# Reading a nanobody interface, side chain by side chain

The target is a dinitrogenase iron-molybdenum cofactor biosynthesis domain-containing protein from Methanobacteriales, or possibly one domain of it: MKIAIASQGREIESQTSDLFGRSRDFIILKMVDDKIITIESVENPFRKDKAAGNLAAQFLAGENINILITGKLGHVALRVLNNASITAYKSHRGTVKQNINLYQQGKLTKLSNLQAGFPTGK

The starting binder is a nanobody: QVQLVESGGGLVQAGGSLRLSCAASGSISEELYAGWYRQAPGKERELVAAILSANGIKYYADSVKGRFTISRDNAKNTVYLQMNSLKPEDTAVYYCAARYRGSTSLYWGQGTQVTVSS

Modelled complex:
Amino acid sequence: MKIAIASQGREIESQTSDLFGRSRDFIILKMVDDKIITIESVENPFRKDKAAGNLAAQFLAGENINILITGKLGHVALRVLNNASITAYKSHRGTVKQNINLYQQGKLTKLSNLQAGFPTGK
Amino acid sequence: QVQLVESGGGLVQAGGSLRLSCAASGSISEELYAGWYRQAPGKERELVAAILSANGIKYYADSVKGRFTISRDNAKNTVYLQMNSLKPEDTAVYYCAARYRGSTSLYWGQGTQVTVSS
């Protein structure tokens, strides 16, 4: 199982990112039997662009990711992730490590198209 | 390891055109995306254009939309950047970059200088 976490930095001790498309890095874990086998950091190349969310989602869709833990993301990005069979969960304030623990405890909420981080009325 | 080799840079008058090429040694079936970055003296390297390998979606920075075109020849494993209507502010070292499945970092070429004189 591969889990990506939207992060402000390169380390598992880094704070999570509040906005998916503006994440500085994605921290990618390979997990087997609830044990972390590898930890890698991948810079988000699109973080400074107007279309950052859509482009980052397309980028992650090619990474064989199963799970994404992230801050707010738009409905277009969420649709791209769902079409690639990536399940997105809403991160809590805190570190990447803390959010991995929350995910393993079943304490993170799954994001849906209606619950993506951007209001539909505007 | 993957090697990326750029060519096609040079000196050109404003309003002119150049075509950059990036020959890659990596397997096209393992490529996630390829793109072009540029870096002017004293500035941060910026993404100029990219093409996503799985679906062919192209990205362009606002500063080059309508003037630059990225394309790929899969048989030659080569990515092109056609640069038209060049401006002095396009002067930079242009780097080819590519991301491959199983790697957490980009592969980079050595860069090619583009200089646009007014």
């Amino acid at each position: 199982m591969k889990i990506a976490i939207a992060s402000q930095g390169r380390e598992i001790e880094s704070q999570t990112s509040d906005l998916f498309g503006r994440s500085r890095d994605f921290i990618i874990l390979k997990m087997v039997d609830d044990k972390i086998i590898t930890i890698e950091s991948v810079e988000n190349p699109f973080r400074k662009d107007k279309a950052a969310g859509n482009l980052a989602a397309q980028f992650l869709a090619g990474e064989n990711i199963n799970i994404l833990i992230t801050g707010k993301l738009g409905h277009v990005a969420l649709r791209v992730l769902n079409n690639a069979s990536i399940t997105a969960y809403k991160s809590h304030r805190g570190t990447v490590k803390q959010n991995i623990n929350l995910y393993q405890q079943g304490k993170l909420t799954k994001l849906s198209n209606l619950q993506a981080g951007f209001p539909t009325g505007k | 390891q993957v090697q990326l080799v750029e060519s096609g840079g040079g000196l050109v008058q404003a309003g002119g055109s150049l075509r950059l090429s990036c020959a890659a040694s990596g397997s096209i079936s393992e490529e996630l995306y390829a793109g072009w970055y540029r870096q002017a003296p004293g500035k941060e390297r910026e993404l100029v254009a990219a093409i996503l390998s799985a679906n062919g979606i192209k990205y362009y920075a606002d500063s080059v939309k309508g003037r630059f075109t990225i394309s790929r020849d899969n048989a030659k494993n080569t990515v092109y950047l056609q640069m038209n209507s060049l401006k002095p502010e396009d002067t930079a070292v242009y780097y080819c970059a590519a991301r491959y499945r199983g790697s957490t970092s980009l592969y980079w070429g050595q860069g090619t200088q583009v200089t646009v004189s007014s």

Residues are numbered sequentially along each chain, without an antibody numbering scheme. Every structure and outcome here is a computed prediction, and no binding has been measured.

The site spans a target helix bearing L55, Q58, F59, G62 and E63, a loop bearing P45, F46, D49 and K50, and a strand bearing V42. The nanobody's CDR1 and CDR2 meet the helix and loop, its framework touches the loop, and CDR3 reaches both strand and helix. Each variant is made from the running best and compared with it.

## CDR1 and CDR2 against the helix and loop

Would the Y33V variant, altered in CDR1, outcompete the starting design for the target? No, the prediction is that it would lose. The tyrosine rests against the target's P45 and F59, and with valine the model cannot place the binder reliably. This early interface may depend on the ring's broad surface.

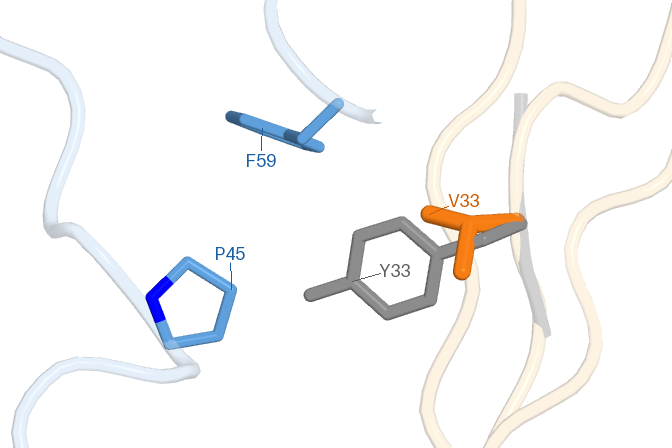
Y33V laid onto the earlier pose near target P45 and F59, with the old side chain gray, the new one orange and target residues blue. In every panel, a dashed line is a polar contact in that particular model; the description keeps to bonds found in a majority of the models.

Is the predicted binding of L52F, in CDR2, stronger or weaker? Stronger. Leucine touches the target's F46 and Q58, while phenylalanine also reaches L55 and F59. The larger ring probably fills this mostly hydrophobic patch more completely. Binder Y33 gains contact with target F46, though binder Y59 no longer rests against target D49. L52F is carried forward.

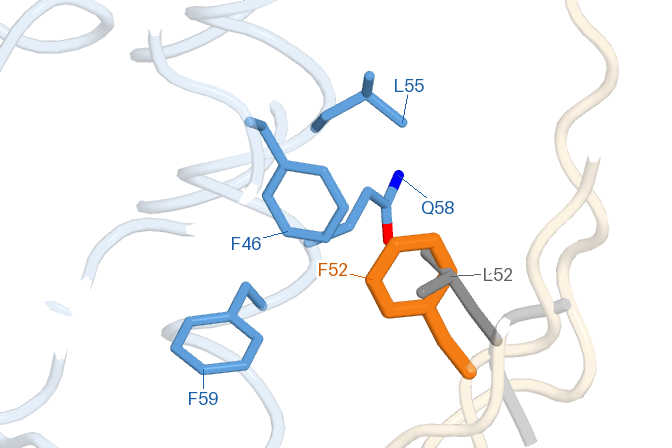
L52F with target F46, L55, Q58 and F59.

With F52 in place, does the Y33V variant still hold onto the target as well as before? Yes, about as well in the prediction. Tyrosine now lies against the target's F46 and F59, which valine only grazes, and binder R99 loses contact with target V42. Perhaps F52, covering the same target rings, makes the tyrosine less necessary. The running best keeps Y33.

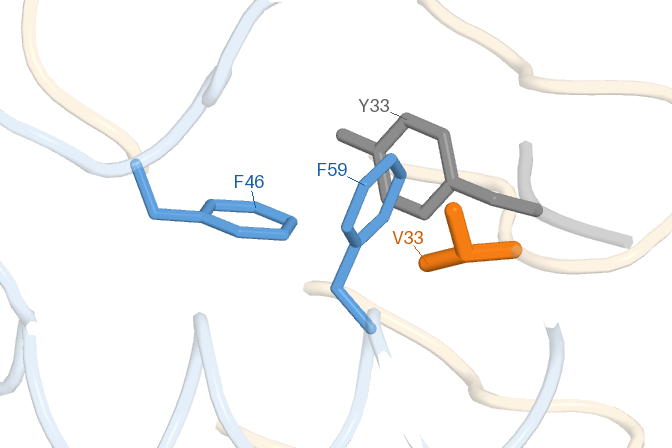
Y33V with target F46 and F59.

Does F52I make this a better or a worse binder? A much worse one, by prediction. Phenylalanine spans the target's F46, L55, Q58 and F59, whereas isoleucine yields no dependable arrangement of the complex. Both are hydrophobic, so reach and shape seem to matter too.

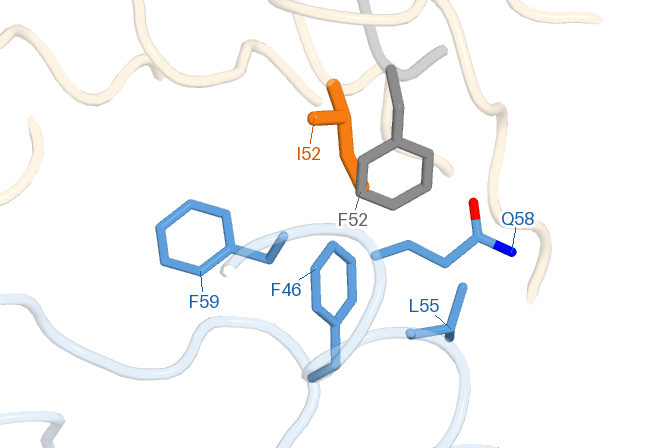
F52I with target F46, L55, Q58 and F59.

## CDR3 along the strand, and the neighboring patch

Would T104Y, in CDR3, outcompete the running best? Yes, it is expected to, by a wide margin. Threonine touches only the target's E40. Tyrosine lies against R10, D25, S41, V42 and E43 and hydrogen bonds to D25, while its backbone pairs with that of E43. Binder S105 also gains a hydrogen bond to E43. A broad ring with a polar tip suits such a polar surface, and probably helps seat the loop along the strand. T104Y joins L52F in the running best.

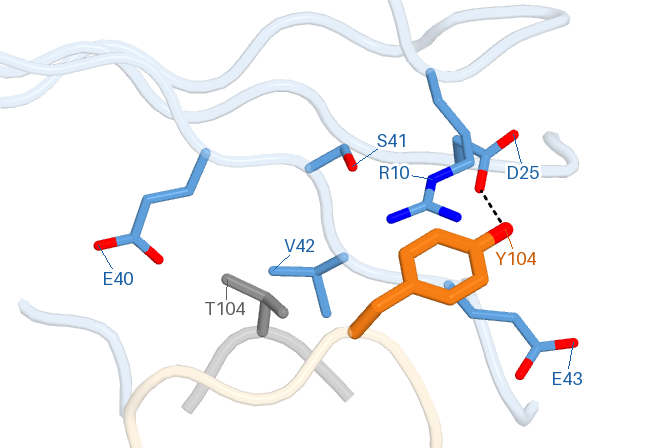
T104Y with target R10, D25, E40, S41, V42 and E43.

Stronger or weaker: which describes the modelled binding of R99Y, also in CDR3? Much weaker. Arginine touches the target's V42 and F59 and forms a salt bridge with E63. Tyrosine keeps the nonpolar contacts and adds P45 and a hydrogen bond to the E43 backbone, and binder R101 takes over the salt bridge. But binder Y104 loses its hold on target D25 and S41, which may outweigh those gains.

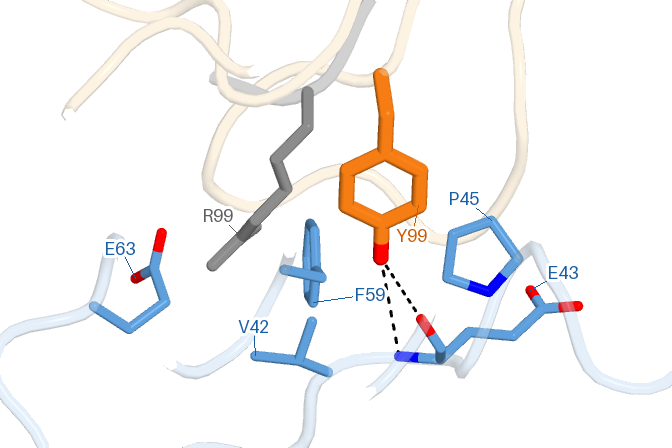
R99Y with target V42, E43, P45, F59 and E63.

Does the Y104M variant hold on as well as the running best? No, its predicted hold is far poorer. Methionine ends up against the target's I28 and E63, and tyrosine's contacts around D25 and E43 vanish, along with the hydrogen bond from binder S105. A flexible chain without ring or hydroxyl apparently cannot keep the loop in place.

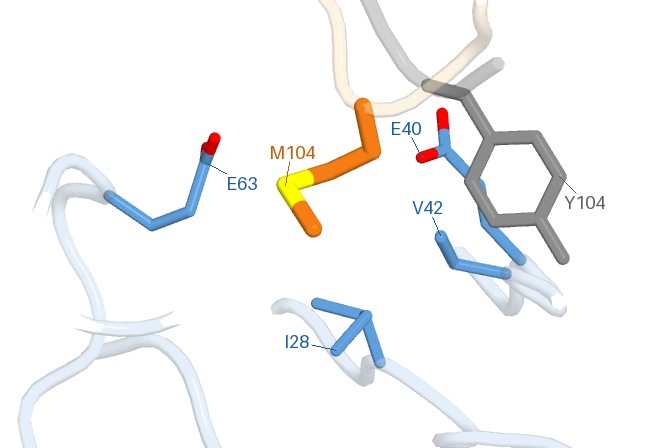
Y104M, with the old binder laid onto the new pose, near target I28, E40, V42 and E63.

Back in CDR2, would you call F52V a better or a worse binder? Far worse, as computed. The ring's contacts with the target's helix and F46 give way to an uncertain placement of the whole binder. Valine is smaller still than isoleucine and presumably leaves the patch unfilled.

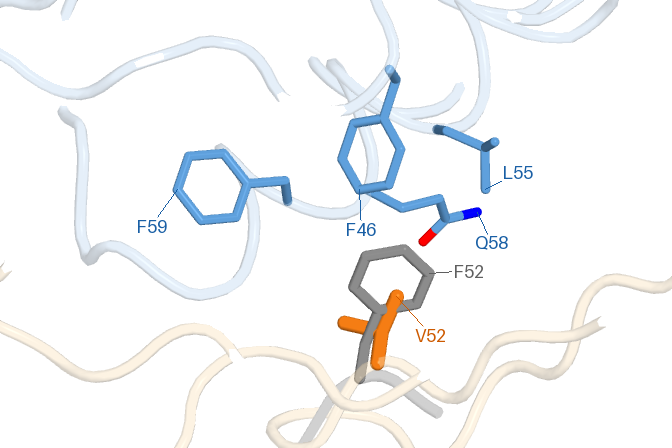
F52V with target F46, L55, Q58 and F59.

Could R99I beat the running best to the target? No, it is predicted to lose. Isoleucine touches the target's P45 and F59 but gives up V42 and the salt bridge with E63. Binder L32 and A54 gain helix contacts, yet binder Y104 again loses its hydrogen bond to target D25. Position 99 may therefore influence how the rest of CDR3 sits.

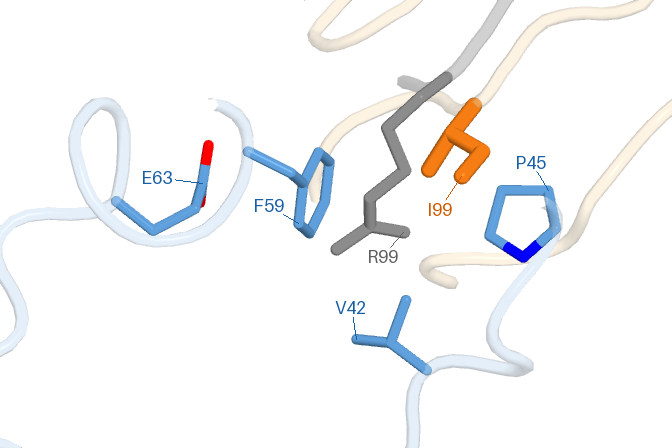
R99I with target V42, P45, F59 and E63.

F52L restores the original leucine: is binding expected to be stronger or weaker? Much weaker. Leucine touches the target's F46, Q58 and F59 but misses L55, and the binder shifts. Despite some new contacts, binder L47 also leaves target L55, and binder Y59 leaves target A51. The ring seems to position its neighbors, even with Y104 present.

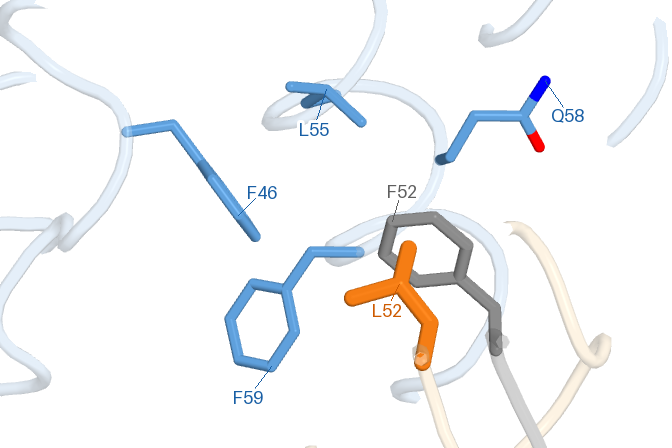
F52L with target F46, L55, Q58 and F59.

Does F52Y grip the target as well as before? No, far less well in the model. Phenylalanine nestles among the target's F46, L55, Q58 and F59, but with tyrosine no trustworthy complex emerges. The only addition is a hydroxyl, which may lack room or a hydrogen-bonding partner there.

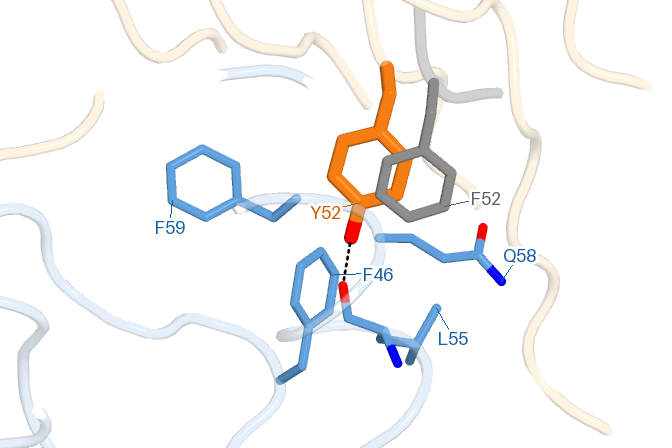
F52Y with target F46, L55, Q58 and F59.

## Around the edges and center of the interface

What does Y59A, at the CDR2 edge, give us: a better or a worse binder? A worse one, according to the prediction. The binder's tyrosine covers the target's A51 and L55, while alanine merely brushes L55. Losing that nonpolar cover is the likely cost.

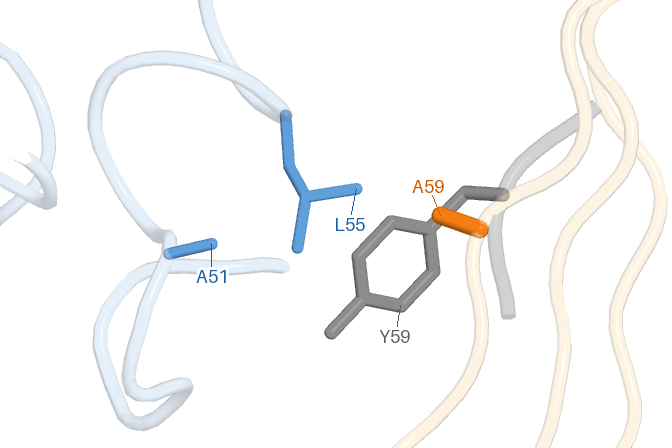
Y59A with target A51 and L55.

Would L106V, in CDR3, win against the running best? No, it is expected to fall behind. Both side chains touch the target's P45. The variant even gains a hydrogen bond from binder Y37 to target D49 and a salt bridge from binder R101 to target E63, so the contacts do not explain the loss.

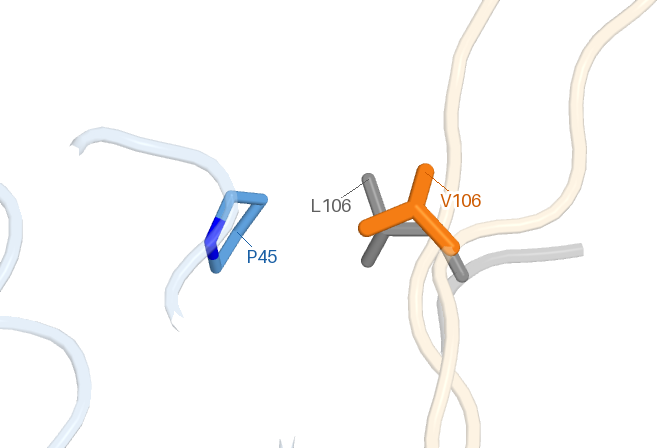
L106V with target P45.

Which word fits the computed binding of F52P, stronger or weaker? Weaker, and greatly so. Of phenylalanine's target partners, proline keeps only Q58. Binder L47 loses target F46, and binder I57 loses target Q58. Proline's compact ring probably cannot span the patch, and it may also distort the CDR2 backbone.

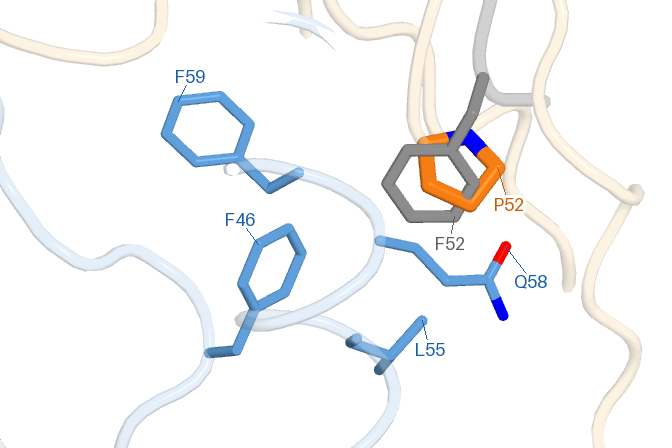
F52P with target F46, L55, Q58 and F59.

Does the S103R variant, changed in CDR3, hold on as well as before? Yes, its predicted hold is about the same. Serine skims the target's S41 and arginine skims E40, without forming a salt bridge. A charge this peripheral seems to offer little, and the running best keeps serine.

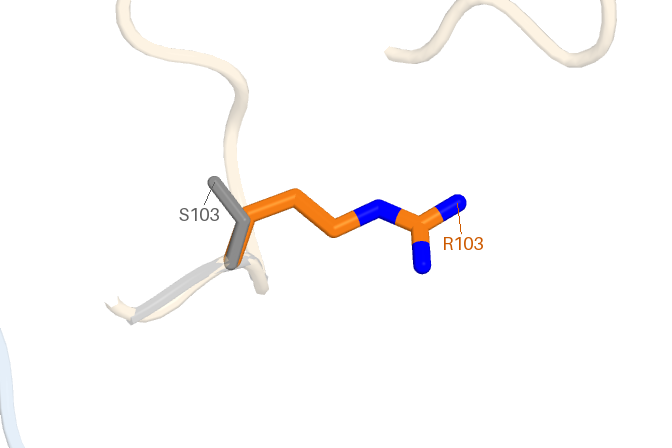
S103R, with no target residue close enough to be drawn.

How would you assess R99M, as a better or a worse binder? The prediction says much worse. Methionine keeps the target's V42 and F59 and adds P45, while the salt bridge to E63 passes to binder R101. Binder Y104 loses target R10 and D25. Every replacement tried at 99 breaks the hydrogen bond to D25, suggesting that arginine helps hold CDR3 in position.

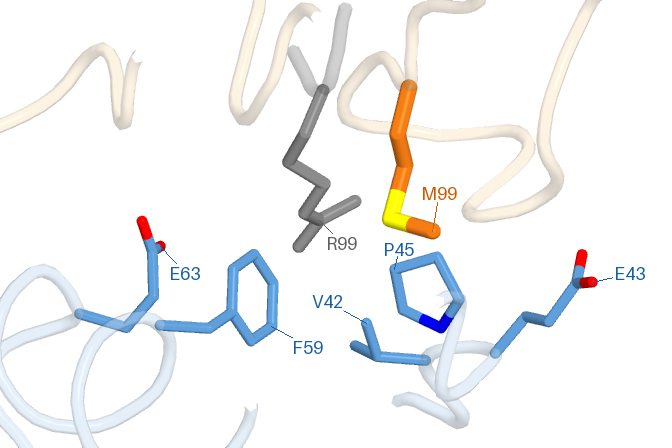
R99M with target V42, E43, P45, F59 and E63.

Would Y104L outcompete the running best? No, it is predicted to lose badly. Leucine touches only the target's E40, giving up the hydrogen bond to D25 and the backbone pairing with E43. Binder L47, I57 and Y59 lose contacts too, despite a new salt bridge from binder E44 to target K48. As with methionine, hydrophobic bulk appears no substitute for tyrosine.

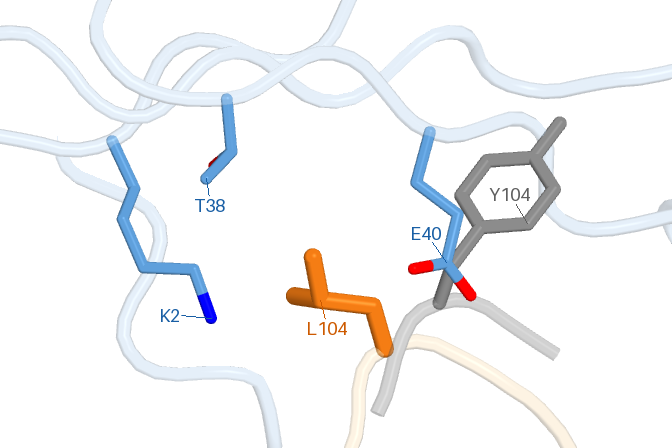
Y104L, with the old binder laid onto the new pose, near target K2, T38 and E40.

With both F52 and Y104 present, is the predicted binding of Y33V stronger or weaker? Stronger. Tyrosine here touches only the target's F46, and valine keeps that contact. Binder Y37 gains a hydrogen bond to target D49. Binder R99 trades target V42 and E63 for a hydrogen bond to the E43 backbone, while binder R101 bridges to E63. The smaller side chain may let a well-anchored interface settle. Y33V is kept: the same substitution has been harmful, neutral and helpful as its surroundings change.

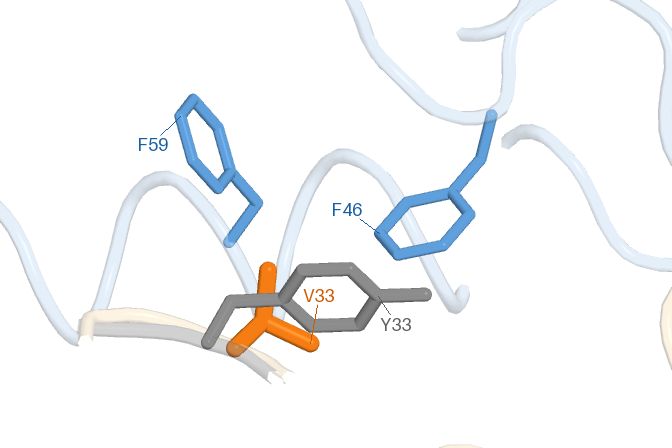
Y33V with target F46 and F59.

## What this target wants

The best design overall carries Y33V, L52F and T104Y: QVQLVESGGGLVQAGGSLRLSCAASGSISEELVAGWYRQAPGKERELVAAIFSANGIKYYADSVKGRFTISRDNAKNTVYLQMNSLKPEDTAVYYCAARYRGSYSLYWGQGTQVTVSS

It is predicted to bind far better than the starting nanobody, with a confidently modelled interface.

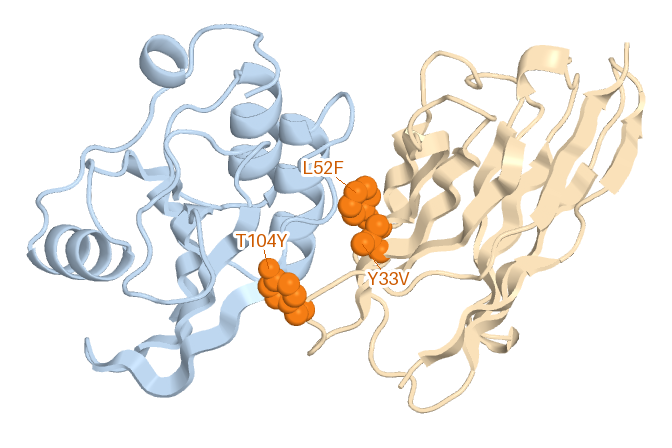
The whole final complex, with the target pale blue, the binder pale orange and side chains that differ from the start as orange spheres.

The predictions favor two aromatic anchors on the binder. Position 52 wants phenylalanine against the target's F46, L55, Q58 and F59; aliphatic side chains, proline and tyrosine all fare poorly. Position 104 wants tyrosine, which hydrogen bonds to target D25 and lies along the strand at E43; threonine, methionine and leucine fall well short.

Around these anchors, the predictions favor arginine at binder position 99 over the uncharged replacements tried, tyrosine at 59 to cover target A51 and L55, and leucine over valine at 106, beside target P45. Valine at 33 is favored only once both anchors are present, and arginine at 103 brings no clear gain. Above all, they argue against substitutions that add local contacts while dislodging an anchor.